The target is a TOBE domain-containing protein from Echinicola, and the sequence used here may be just one domain of it. Its site combines strands and their neighbouring loops, and the binder is an antibody Fv. Every structure and every effect on binding described here is a computed estimate, not a measurement.

Target: MNQVEGQISGIQSSDHMSLVFLDLGNGIEFQSILLDTQESAHYLQKGNRVNILFKETELVLSKEKEINISLENQILASITEIKKGEILTRIRLKTVIGDLVALISTTSSNNMSLKVKEPILAMVKFNEVILSPL

Starting design: VH: QVQLKESGPGLVAPSQSLSITCTVSGLSLSFHALNWVRQPPGKGLEWLGMILYFGPTSYNSTLKSRLSISKDNSKSQIFLKMNSLQTIDDARYYCVRLDELDGTFRYWGQGTLVTVSA VL: QAVVTQESALTTSPGETVTLTCRSSTGAVTTGNYANWVQEKPDHLFTGLIGAASNRGPGVPARFSGSLIGDKAALTITGAQTEDEAIYFCALSFNSQWVFGGGTKLTVL

In silico complex, binder last:
């Protein structure tokens, strides 16, 4: 499980859900979609710090440093470690806001010819991002 | 490659508003945050605020009531508006981008000089 | 509001090691402050040297290194050169706001 800390920079709510904008630092921004509102979850207030969590299996990698795709949460990273298994490959990423881990199929890792120290774009869909009060 | 260029009015009368445009080339504002920084003559740097790529802004808390930052992604432009200018606002104004891999204040425009004439 | 404090001036000689420091009024500088170092040379030439406390920008000479030492951020120049004579600004992030220090004027004699 990847975990980083961020600050709520904005909230856009409708009847039963909120789109939460998150400032992770250094101008890095994520979004999360929640089935809560500021009324149903009091920690949802602009300026509050929260834990931001997402699974290693939900982190998508691309060699393209900018991509117009419906993966809202994008962060540029450098590969620091590649551990190949028979089925799954674990990739450690260094980012300006901390280390992340991606777990992808070994077939994908091989087909992408991933290398240590290579810049790579890491992405996660907004519905795979979980918020937790500090 | 990445270029930032500020365009501003030069002279502003006291109590009036300042509008500065930063024109960006070589990157998309849909994926990148931008910052505003100023330097008064002979003094240090002061961060004014930033705009994140989804639209949220953050401002220097001492100046927040006077500042507004906005952008137009299709024109590759970021705008700084500051109200109620006084001579203490004399400065060279810069748009600045942090490098997203290493976090440095790497990309600077040439800056635009603003003078508030009394 | 946080105040970021730097030495106002330091003097070194070519080949010497010099360390510039950056202190926060709110407490110890941590990785969450994303300490930044910016060099200013004449005619408003700004160069981002260090980000996130220790990350050197591309093209920045290896003699520049950033670290957290005790409760401060530090910029160390190992083997200073005459062209390193400049003003060095530290910036720290607090709650999505950047605060610059007053700058350190480094003289290389």
């Amino acid at each position: 499980m990847n975990q980083v800390e961020g600050q709520i920079s904005g909230i856009q709510s409708s009847d039963h859900m909120s789109l939460v904008f998150l400032d992770l630092g250094n101008g890095i921004e994520f979004q999360s979609i929640l089935l809560d509102t500021q009324e149903s979850a009091h920690y949802l207030q602009k300026g509050n710090r929260v834990n931001i969590l997402f699974k290693e299996t939900e982190l998508v990698l691309s060699k393209e440093k900018e991509i117009n795709i419906s993966l809202e949460n994008q962060i540029l990273a450098s590969i620091t470690e590649i551990k190949k298994g028979e089925i799954l490959t674990r990739i450690r990423l260094k980012t300006v806001i901390g280390d992340l881990v991606a777990l992808i199929s070994t077939t994908s890792s091989n087909n992408m010819s991933l290398k240590v120290k290579e810049p790579i774009l890491a992405m996660v869909k907004f519905n795979e991002v979980i918020l937790s009060p500090l | 490659q990445v270029q930032l260029k500020e365009s501003g009015p030069g002279l502003v009368a006291p109590s009036q508003s300042l509008s500065i445009t930063c024109t960006v080339s070589g990157l998309s504002l849909s994926f990148h945050a931008l910052n505003w920084v100023r330097q008064p003559p002979g003094k240090g740097l002061e961060w004014l605020g930033m705009i994140l790529y989804f639209g949220p802004t953050s401002y220097n808390s001492t100046l927040k009531s006077r500042l507004s930052i906005s952008k137009d992604n299709s024109k590759s432009q970021i705008f700084l508006k500051m109200n109620s200018l006084q001579t203490i606002d004399d400065a060279r104004y810069y748009c600045v981008r942090l490098d997203e891999l290493d976090g440095t204040f790497r990309y600077w425009g040439q800056g635009t000089l603003v003078t508030v004439s009394a | 509001q946080a105040v970021v404090t730097q030495e106002s001036a330091l003097t070194t000689s070519p080949g010497e090691t010099v360390t510039l420091t950056c202190r926060s009024s709110t407490g110890a500088v941590t990785t969450g402050n994303y300490a930044n170092w910016v060099q200013e040379k004449p005619d408003h030439l700004f160069t981002g040297l260090i980000g996130a406390a220790s990350n050197r920008g591309p093209g920045v000479p290896a003699r520049f290194s950033g670290s957290l030492i005790g409760d401060k951020a530090a910029l160390t120049i190992t083997g200073a050169q005459t062209e390193d004579e400049a003003i060095y600004f530290c910036a720290l992030s607090f709650n999505s706001q950047w605060v610059f220090g007053g700058g350190t004027k480094l003289t290389v004699l």

H: and L: mark the binder's heavy and light chains, and residues without a prefix belong to the target. Numbering runs sequentially along each chain. Each trial mutates the best design so far, called the reference, and only mutations that improve on it are carried forward.

Trial 1. H:Leu101, in CDR-H3, rests against Leu76 and Ala77. Is the H:Leu101→Gln variant predicted to gain or lose affinity?

Prediction: Neither; affinity is about unchanged. Glutamine still meets Leu76 and hydrogen-bonds to the Ala77 backbone, which may offset the lost hydrophobic contact.

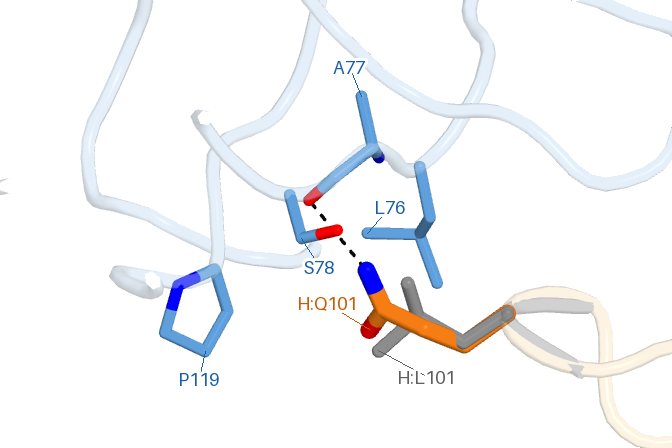
H:Leu101→Gln beside Leu76 and Ala77, with the old side chain gray, the new one orange and target residues blue. In every panel, a dashed line is a polar contact in that particular model; the description keeps to bonds found in a majority of the models.

Trial 2. H:Glu100 in CDR-H3 grazes Ile28, Leu76 and Val96, while L:Asn55 in CDR-L2 hydrogen-bonds to Lys94. Is H:Glu100→Ile + L:Asn55→Trp expected to be favourable or unfavourable for binding?

Prediction: Strongly unfavourable, and the model cannot place the binder with confidence. Tryptophan might be awkward beside Lys94, or isoleucine might disturb the heavy-chain loop, but their effects cannot be separated.

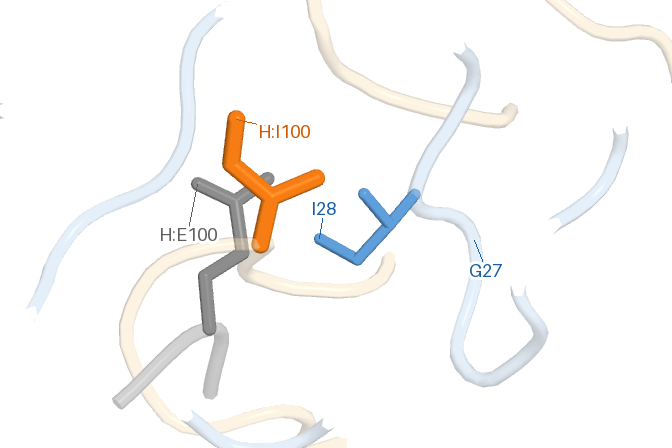
H:Glu100→Ile with Gly27 and Ile28.

Trial 3. H:Ala33, in CDR-H1, lies against Gly27. Does the modelled H:Ala33→Val variant hold the target more tightly?

Prediction: Seemingly not; its grip stays similar. Valine keeps the contact with Gly27 while H:Leu52 loses its own, so the extra bulk may simply take over a neighbour's share of the surface.

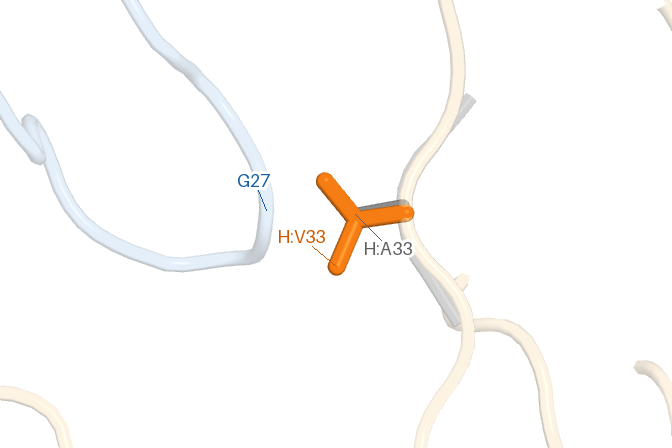
H:Ala33→Val next to Gly27.

Trial 4. H:Gly103, in CDR-H3, only brushes Asn26 and Val96. After H:Gly103→Asp, does predicted binding go down?

Prediction: Yes, steeply, and no reliable binding arrangement emerges. A charged side chain may be hard to bury near hydrophobic Val96, or the loop may need glycine's flexibility.

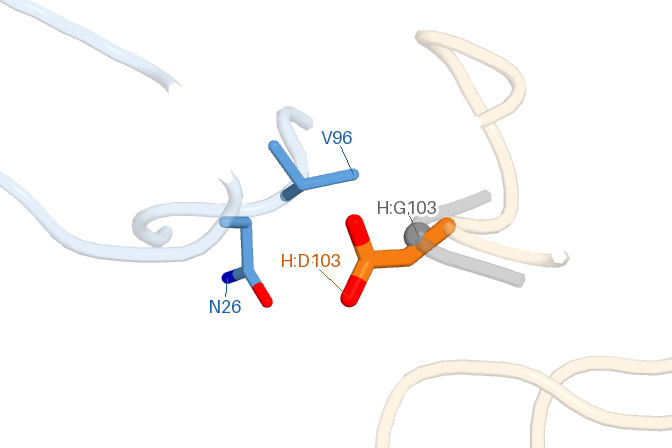
H:Gly103→Asp with Asn26 and Val96.

Trial 5. H:Tyr53, in CDR-H2, leans on Glu29, with hydrogen bonds involving the backbone of each residue. Is the H:Tyr53→Asn variant predicted to gain or lose affinity?

Prediction: It gains affinity and becomes the reference. Asparagine keeps the hydrogen bond from its own backbone to Glu29 but gives up the other contacts, and H:Phe31 now reaches Gln74. Removing the ring may let the neighbouring loops settle better.

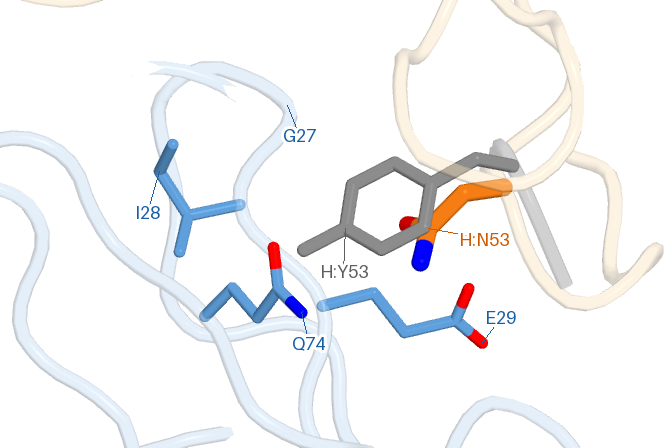
H:Tyr53→Asn among Gly27, Ile28, Glu29 and Gln74.

Trial 6. H:Leu27 in CDR-H1 hardly meets Glu66, and L:Asn55 hydrogen-bonds to Lys94. Should H:Leu27→Tyr + L:Asn55→Arg be favourable or unfavourable for binding in the model?

Prediction: Neither; it looks neutral. Tyrosine remains peripheral, and H:Phe31 trades Asn68 for Ile67. Arginine lies along Lys94 and hydrogen-bonds to the Thr95 backbone, but repulsion between the positive side chains may cancel any benefit.

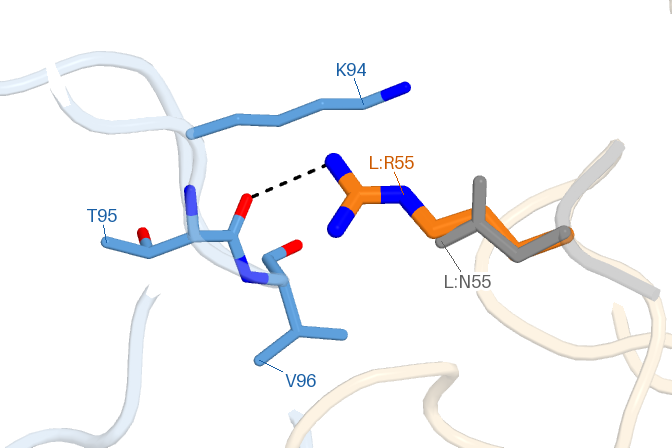
L:Asn55→Arg beside Lys94, Thr95 and Val96.

Trial 7. H:Leu101 covers Leu76 and Ala77, and L:Ser96 in CDR-L3 hydrogen-bonds to Gln7 and Asp23. Is the H:Leu101→Gly + L:Ser96→Glu variant expected to hold on more tightly?

Prediction: Seemingly not; its grip loosens greatly, and its position on the target becomes uncertain. Glycine removes the side chain that covers Leu76, while glutamate would bring negative charge toward Asp23. Either or both could be responsible.

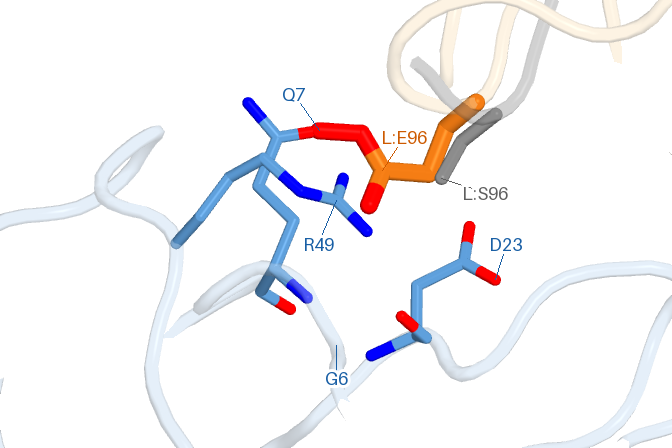
L:Ser96→Glu with Gln7, Asp23 and Arg49.

Trial 8. H:Phe31 in CDR-H1 touches Glu66, Asn68 and Gln74. In CDR-H2, H:Asn53 and H:Phe54 hydrogen-bond to Glu29 through their backbones. H:Phe54 also nestles among Phe21, Glu29, Phe30, Gln31 and Glu72, and H:Pro56 meets Ser9, Phe21 and Glu29. After H:Phe31→His + H:Asn53→Lys + H:Phe54→Trp + H:Pro56→Ile, does predicted binding go down?

Prediction: No, it goes up, and this variant becomes the reference. Histidine keeps only Glu66, lysine hydrogen-bonds to the Glu72 backbone, tryptophan occupies the phenylalanine's patch, and isoleucine retains Ser9 and Phe21. The backbone bonds to Glu29 disappear, and H:Leu52 leaves Asp23. Lysine plausibly suits these acidic surroundings, but no single mutation can be credited.

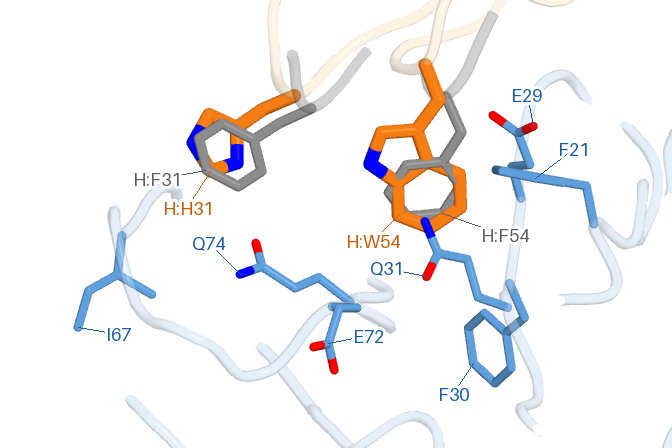
H:Phe54→Trp and H:Phe31→His with Phe21, Glu29, Gln31, Ile67 and Glu72.

Trial 9. H:Ala33 sits on Gly27, and H:Trp54 fills the patch around Phe21. Is the H:Ala33→Ser + H:Trp54→Phe variant predicted to gain or lose affinity?

Prediction: Neither; affinity stays about the same. Serine hydrogen-bonds to the Gly27 backbone, while phenylalanine covers the same patch and regains its backbone bond to Glu29. Either aromatic ring appears to serve here.

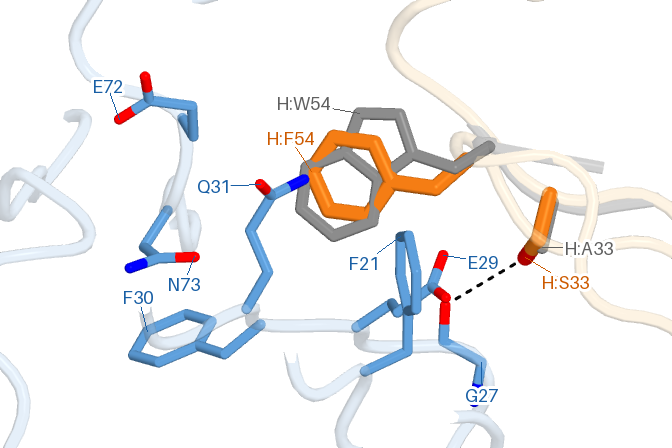
H:Trp54→Phe and H:Ala33→Ser with Phe21, Gly27, Glu29 and Glu72.

Trial 10. H:Asp102, in CDR-H3, makes only glancing contact with Val96. Is H:Asp102→Thr expected to be favourable or unfavourable for binding?

Prediction: It looks neutral. Threonine is just as marginal, suggesting that the charge here matters little. Elsewhere, L:Ser96 loses its bond to Gln7 at no evident cost.

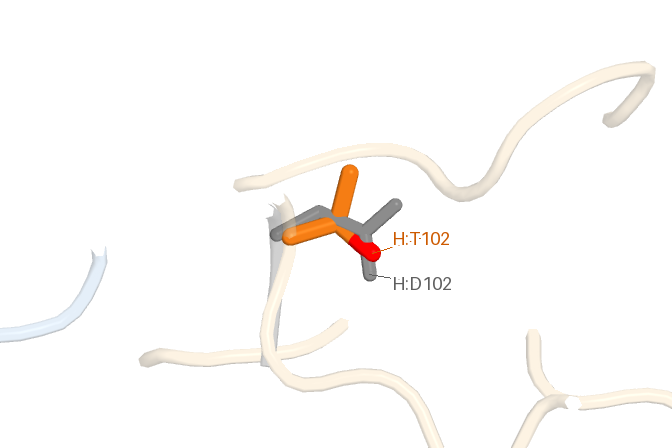
H:Asp102→Thr, with no target residue close enough to draw.

Trial 11. L:Ala53, in CDR-L2, has no lasting contact with the target. Does the modelled L:Ala53→Thr variant hold on more tightly?

Prediction: Apparently not; its grip is much the same. Threonine does not engage the target either, so its hydroxyl probably has nothing to add.

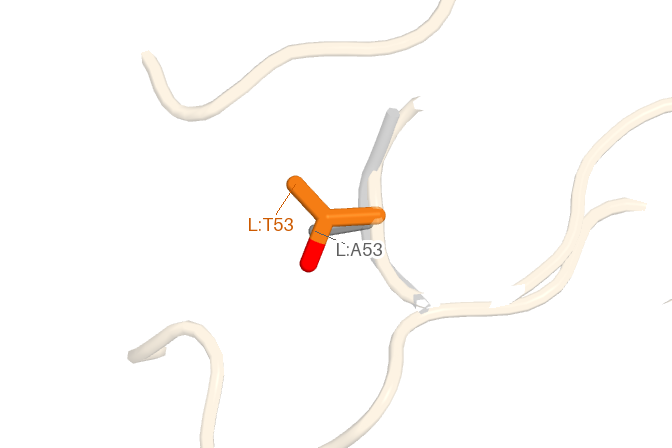
L:Ala53→Thr, with no target residue near enough to show.

Trial 12. H:Leu52 in CDR-H2 touches Gly27 and Glu29, H:Lys53 bonds to the Glu72 backbone, H:Trp54 fills its patch, and H:Ile56 meets Ser9 and Phe21. After H:Leu52→Phe + H:Lys53→Tyr + H:Trp54→Phe + H:Ile56→Glu, does predicted binding go down?

Prediction: Yes, it goes down. H:Phe52 adds Asp23, H:Tyr53 bonds to the Glu29 backbone instead, H:Phe54 keeps the patch, and H:Glu56 retains only Phe21. Contacts shift in CDR-H1, and L:Ser96 lets go of Gln7. Removing a positive charge and adding a negative one near Glu29 may hurt, as may crowding by the rings, though no cause is isolated.

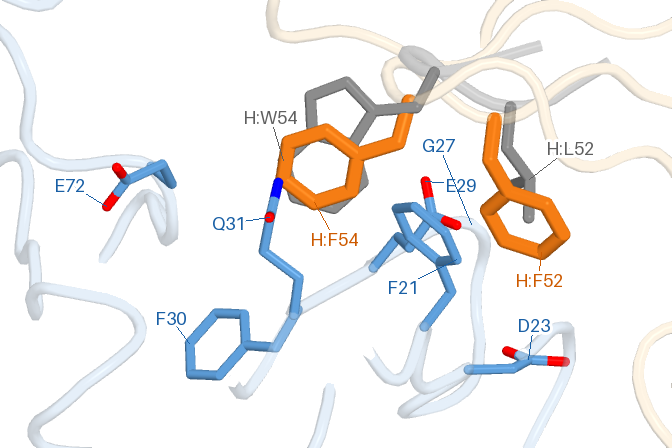
H:Trp54→Phe and H:Leu52→Phe with Phe21, Asp23, Gly27 and Glu29.

Trial 13. L:Ser96 hydrogen-bonds to Gln7 and Asp23. Is the L:Ser96→His variant predicted to gain or lose affinity?

Prediction: Neither; there is little change. Histidine bonds to the side chain and backbone of Asp23 and lies against Asp23, Leu24 and Gly25. However, the Gln7 bond is gone, as is the bond from L:Tyr34 to the Leu24 backbone, so gains and losses may balance.

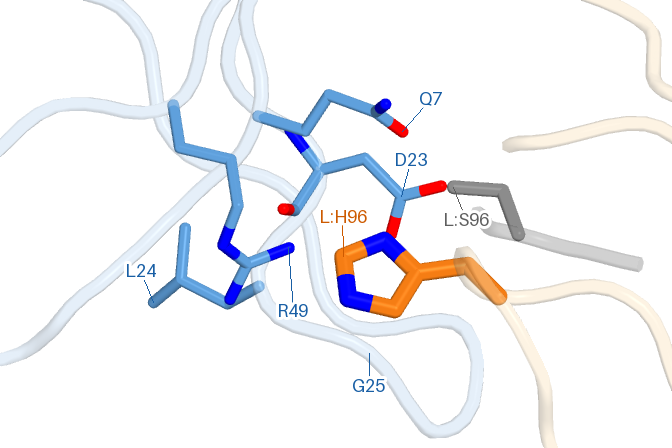
L:Ser96→His beside Gln7, Asp23, Leu24 and Gly25.

Trial 14. H:Ser28 in CDR-H1 skims Glu66, and H:Trp54 occupies the patch around Phe21. Should H:Ser28→Tyr + H:Trp54→Phe be favourable or unfavourable for binding in the model?

Prediction: Neither; it appears neutral. Tyrosine spreads over Glu66, Ile67 and Asn68 and bonds to Glu66 through its backbone, while phenylalanine again bonds to Glu29. H:His32 replaces H:His31 against Glu66, H:Ile56 leaves Ser9, and H:Leu98 leaves Asn26. Contact seems to be redistributed without net benefit.

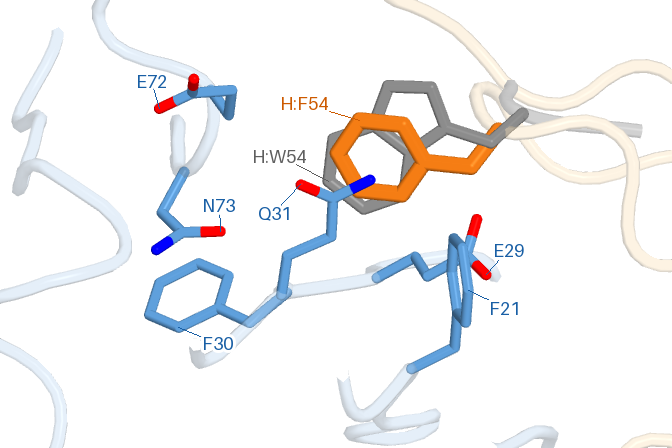
H:Trp54→Phe among Phe21, Glu29, Phe30, Gln31 and Glu72.

Trial 15. H:Leu101 rests on Leu76 and Ala77. Is the H:Leu101→Asn variant expected to hold on more tightly?

Prediction: Seemingly not; its grip loosens. Asparagine touches Leu76 but misses Ala77, while H:Glu100 picks up Ile28 and H:Ala33 loses Gly27. Asparagine probably lacks both leucine's hydrophobic surface and the reach that lets glutamine bond to the Ala77 backbone.

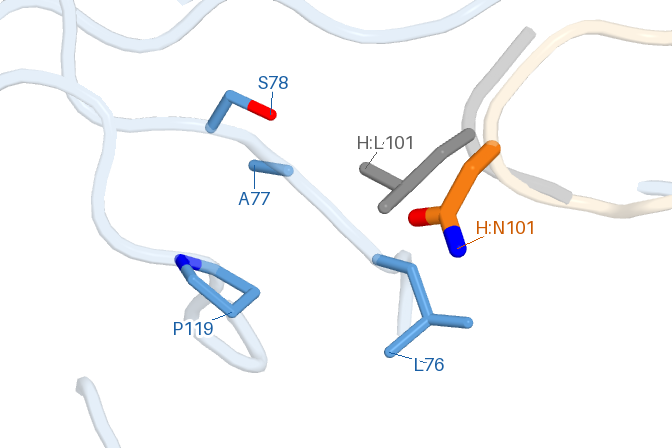
H:Leu101→Asn beside Leu76 and Ala77.

Trial 16. H:Gly103 brushes Asn26 and Val96. L:Tyr34, in CDR-L1, bonds to the Leu24 backbone and lies over Gly25, Asn26 and Ile97. After H:Gly103→Phe + L:Tyr34→Arg, does predicted binding go down?

Prediction: Yes, it falls. Phenylalanine reaches Asn26, Ile28 and Val96. Arginine bonds to Asn26 and the Leu24 and Gly25 backbones, but abandons Ile97. Elsewhere, H:Met50 and L:Ser93 engage Asn26, H:Lys53 meets Glu29, and L:Ser96 loses Gln7. The added contacts do not explain the decline; losing the tyrosine ring or the flexible glycine might.

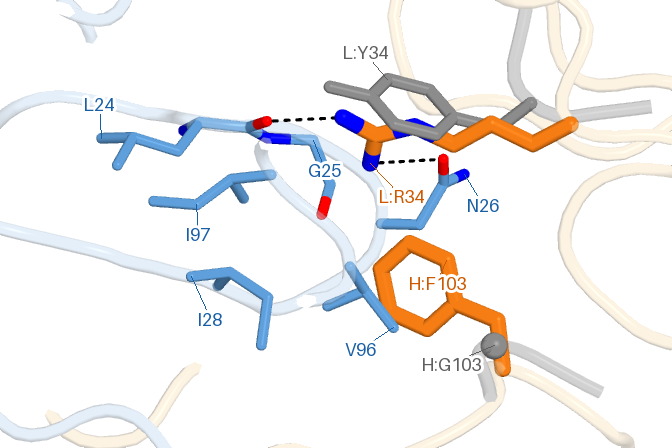
L:Tyr34→Arg and H:Gly103→Phe with Leu24, Gly25, Asn26, Val96 and Ile97.

Trial 17. H:Leu52 lies against Gly27 and Glu29, while L:Ser93 in CDR-L3 makes no consistent target contact. Is the H:Leu52→Gly + L:Ser93→Trp variant predicted to gain or lose affinity?

Prediction: It gains affinity and becomes the reference. Glycine scarcely reaches Glu29, but H:Lys53 now rests against that residue, and tryptophan covers Asp23 and Gly25. The flat ring may suit the backbone exposed at Gly25, and removing leucine may make room, but neither mutation is tested alone.

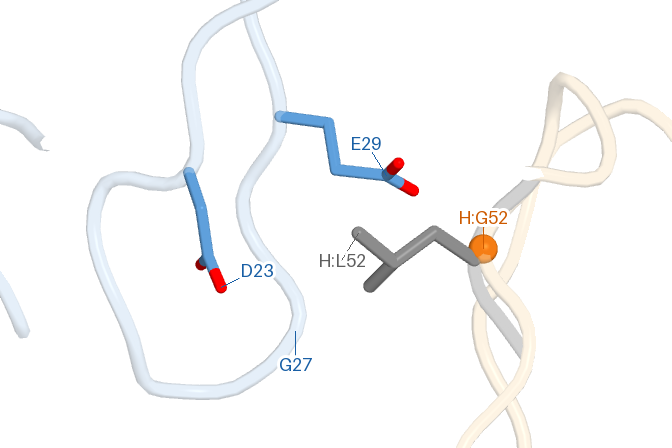
H:Leu52→Gly with Asp23, Gly27 and Glu29.

This last variant is the best overall, with a confidently modelled interface and far better predicted binding than the start. It carries H:Phe31→His + H:Leu52→Gly + H:Tyr53→Lys + H:Phe54→Trp + H:Pro56→Ile + L:Ser93→Trp.

Final design: VH: QVQLKESGPGLVAPSQSLSITCTVSGLSLSHHALNWVRQPPGKGLEWLGMIGKWGITSYNSTLKSRLSISKDNSKSQIFLKMNSLQTIDDARYYCVRLDELDGTFRYWGQGTLVTVSA VL: QAVVTQESALTTSPGETVTLTCRSSTGAVTTGNYANWVQEKPDHLFTGLIGAASNRGPGVPARFSGSLIGDKAALTITGAQTEDEAIYFCALWFNSQWVFGGGTKLTVL

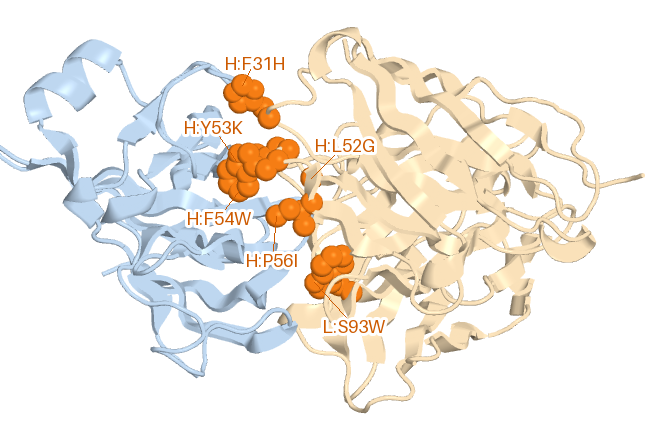
The whole final complex, with the target pale blue, the binder pale orange and side chains that differ from the start as orange spheres.

What does this target want from a binder? Around Phe21, Glu29 and Glu72, the predictions favour an aromatic at H:54, either tryptophan or phenylalanine, with hydrophobic isoleucine at H:56. At H:53, asparagine improves on tyrosine, and the best design uses lysine. Histidines at H:31 and H:32 meet Glu66.

Along the stretch from Asp23 to Gly27, the predictions favour tryptophan at L:93 paired with glycine at H:52, and keeping L:Tyr34 and H:Leu98 against Asn26. H:33 accepts alanine, serine or valine. H:101 needs to span Leu76 and Ala77, as leucine and glutamine do, while serine or histidine at L:96 and asparagine at L:55 supply hydrogen bonds.

The clearest things to avoid are aspartate at H:103 and asparagine at H:101, each predicted to weaken binding alone. Glutamate at H:56 or L:96, near the target's own acids, is suspect too, as are phenylalanine at H:103 and the H:Ile100 and L:Trp55 pair, though these appear only in combinations. Extra contacts alone do not ensure better predicted binding, especially when they displace existing ones.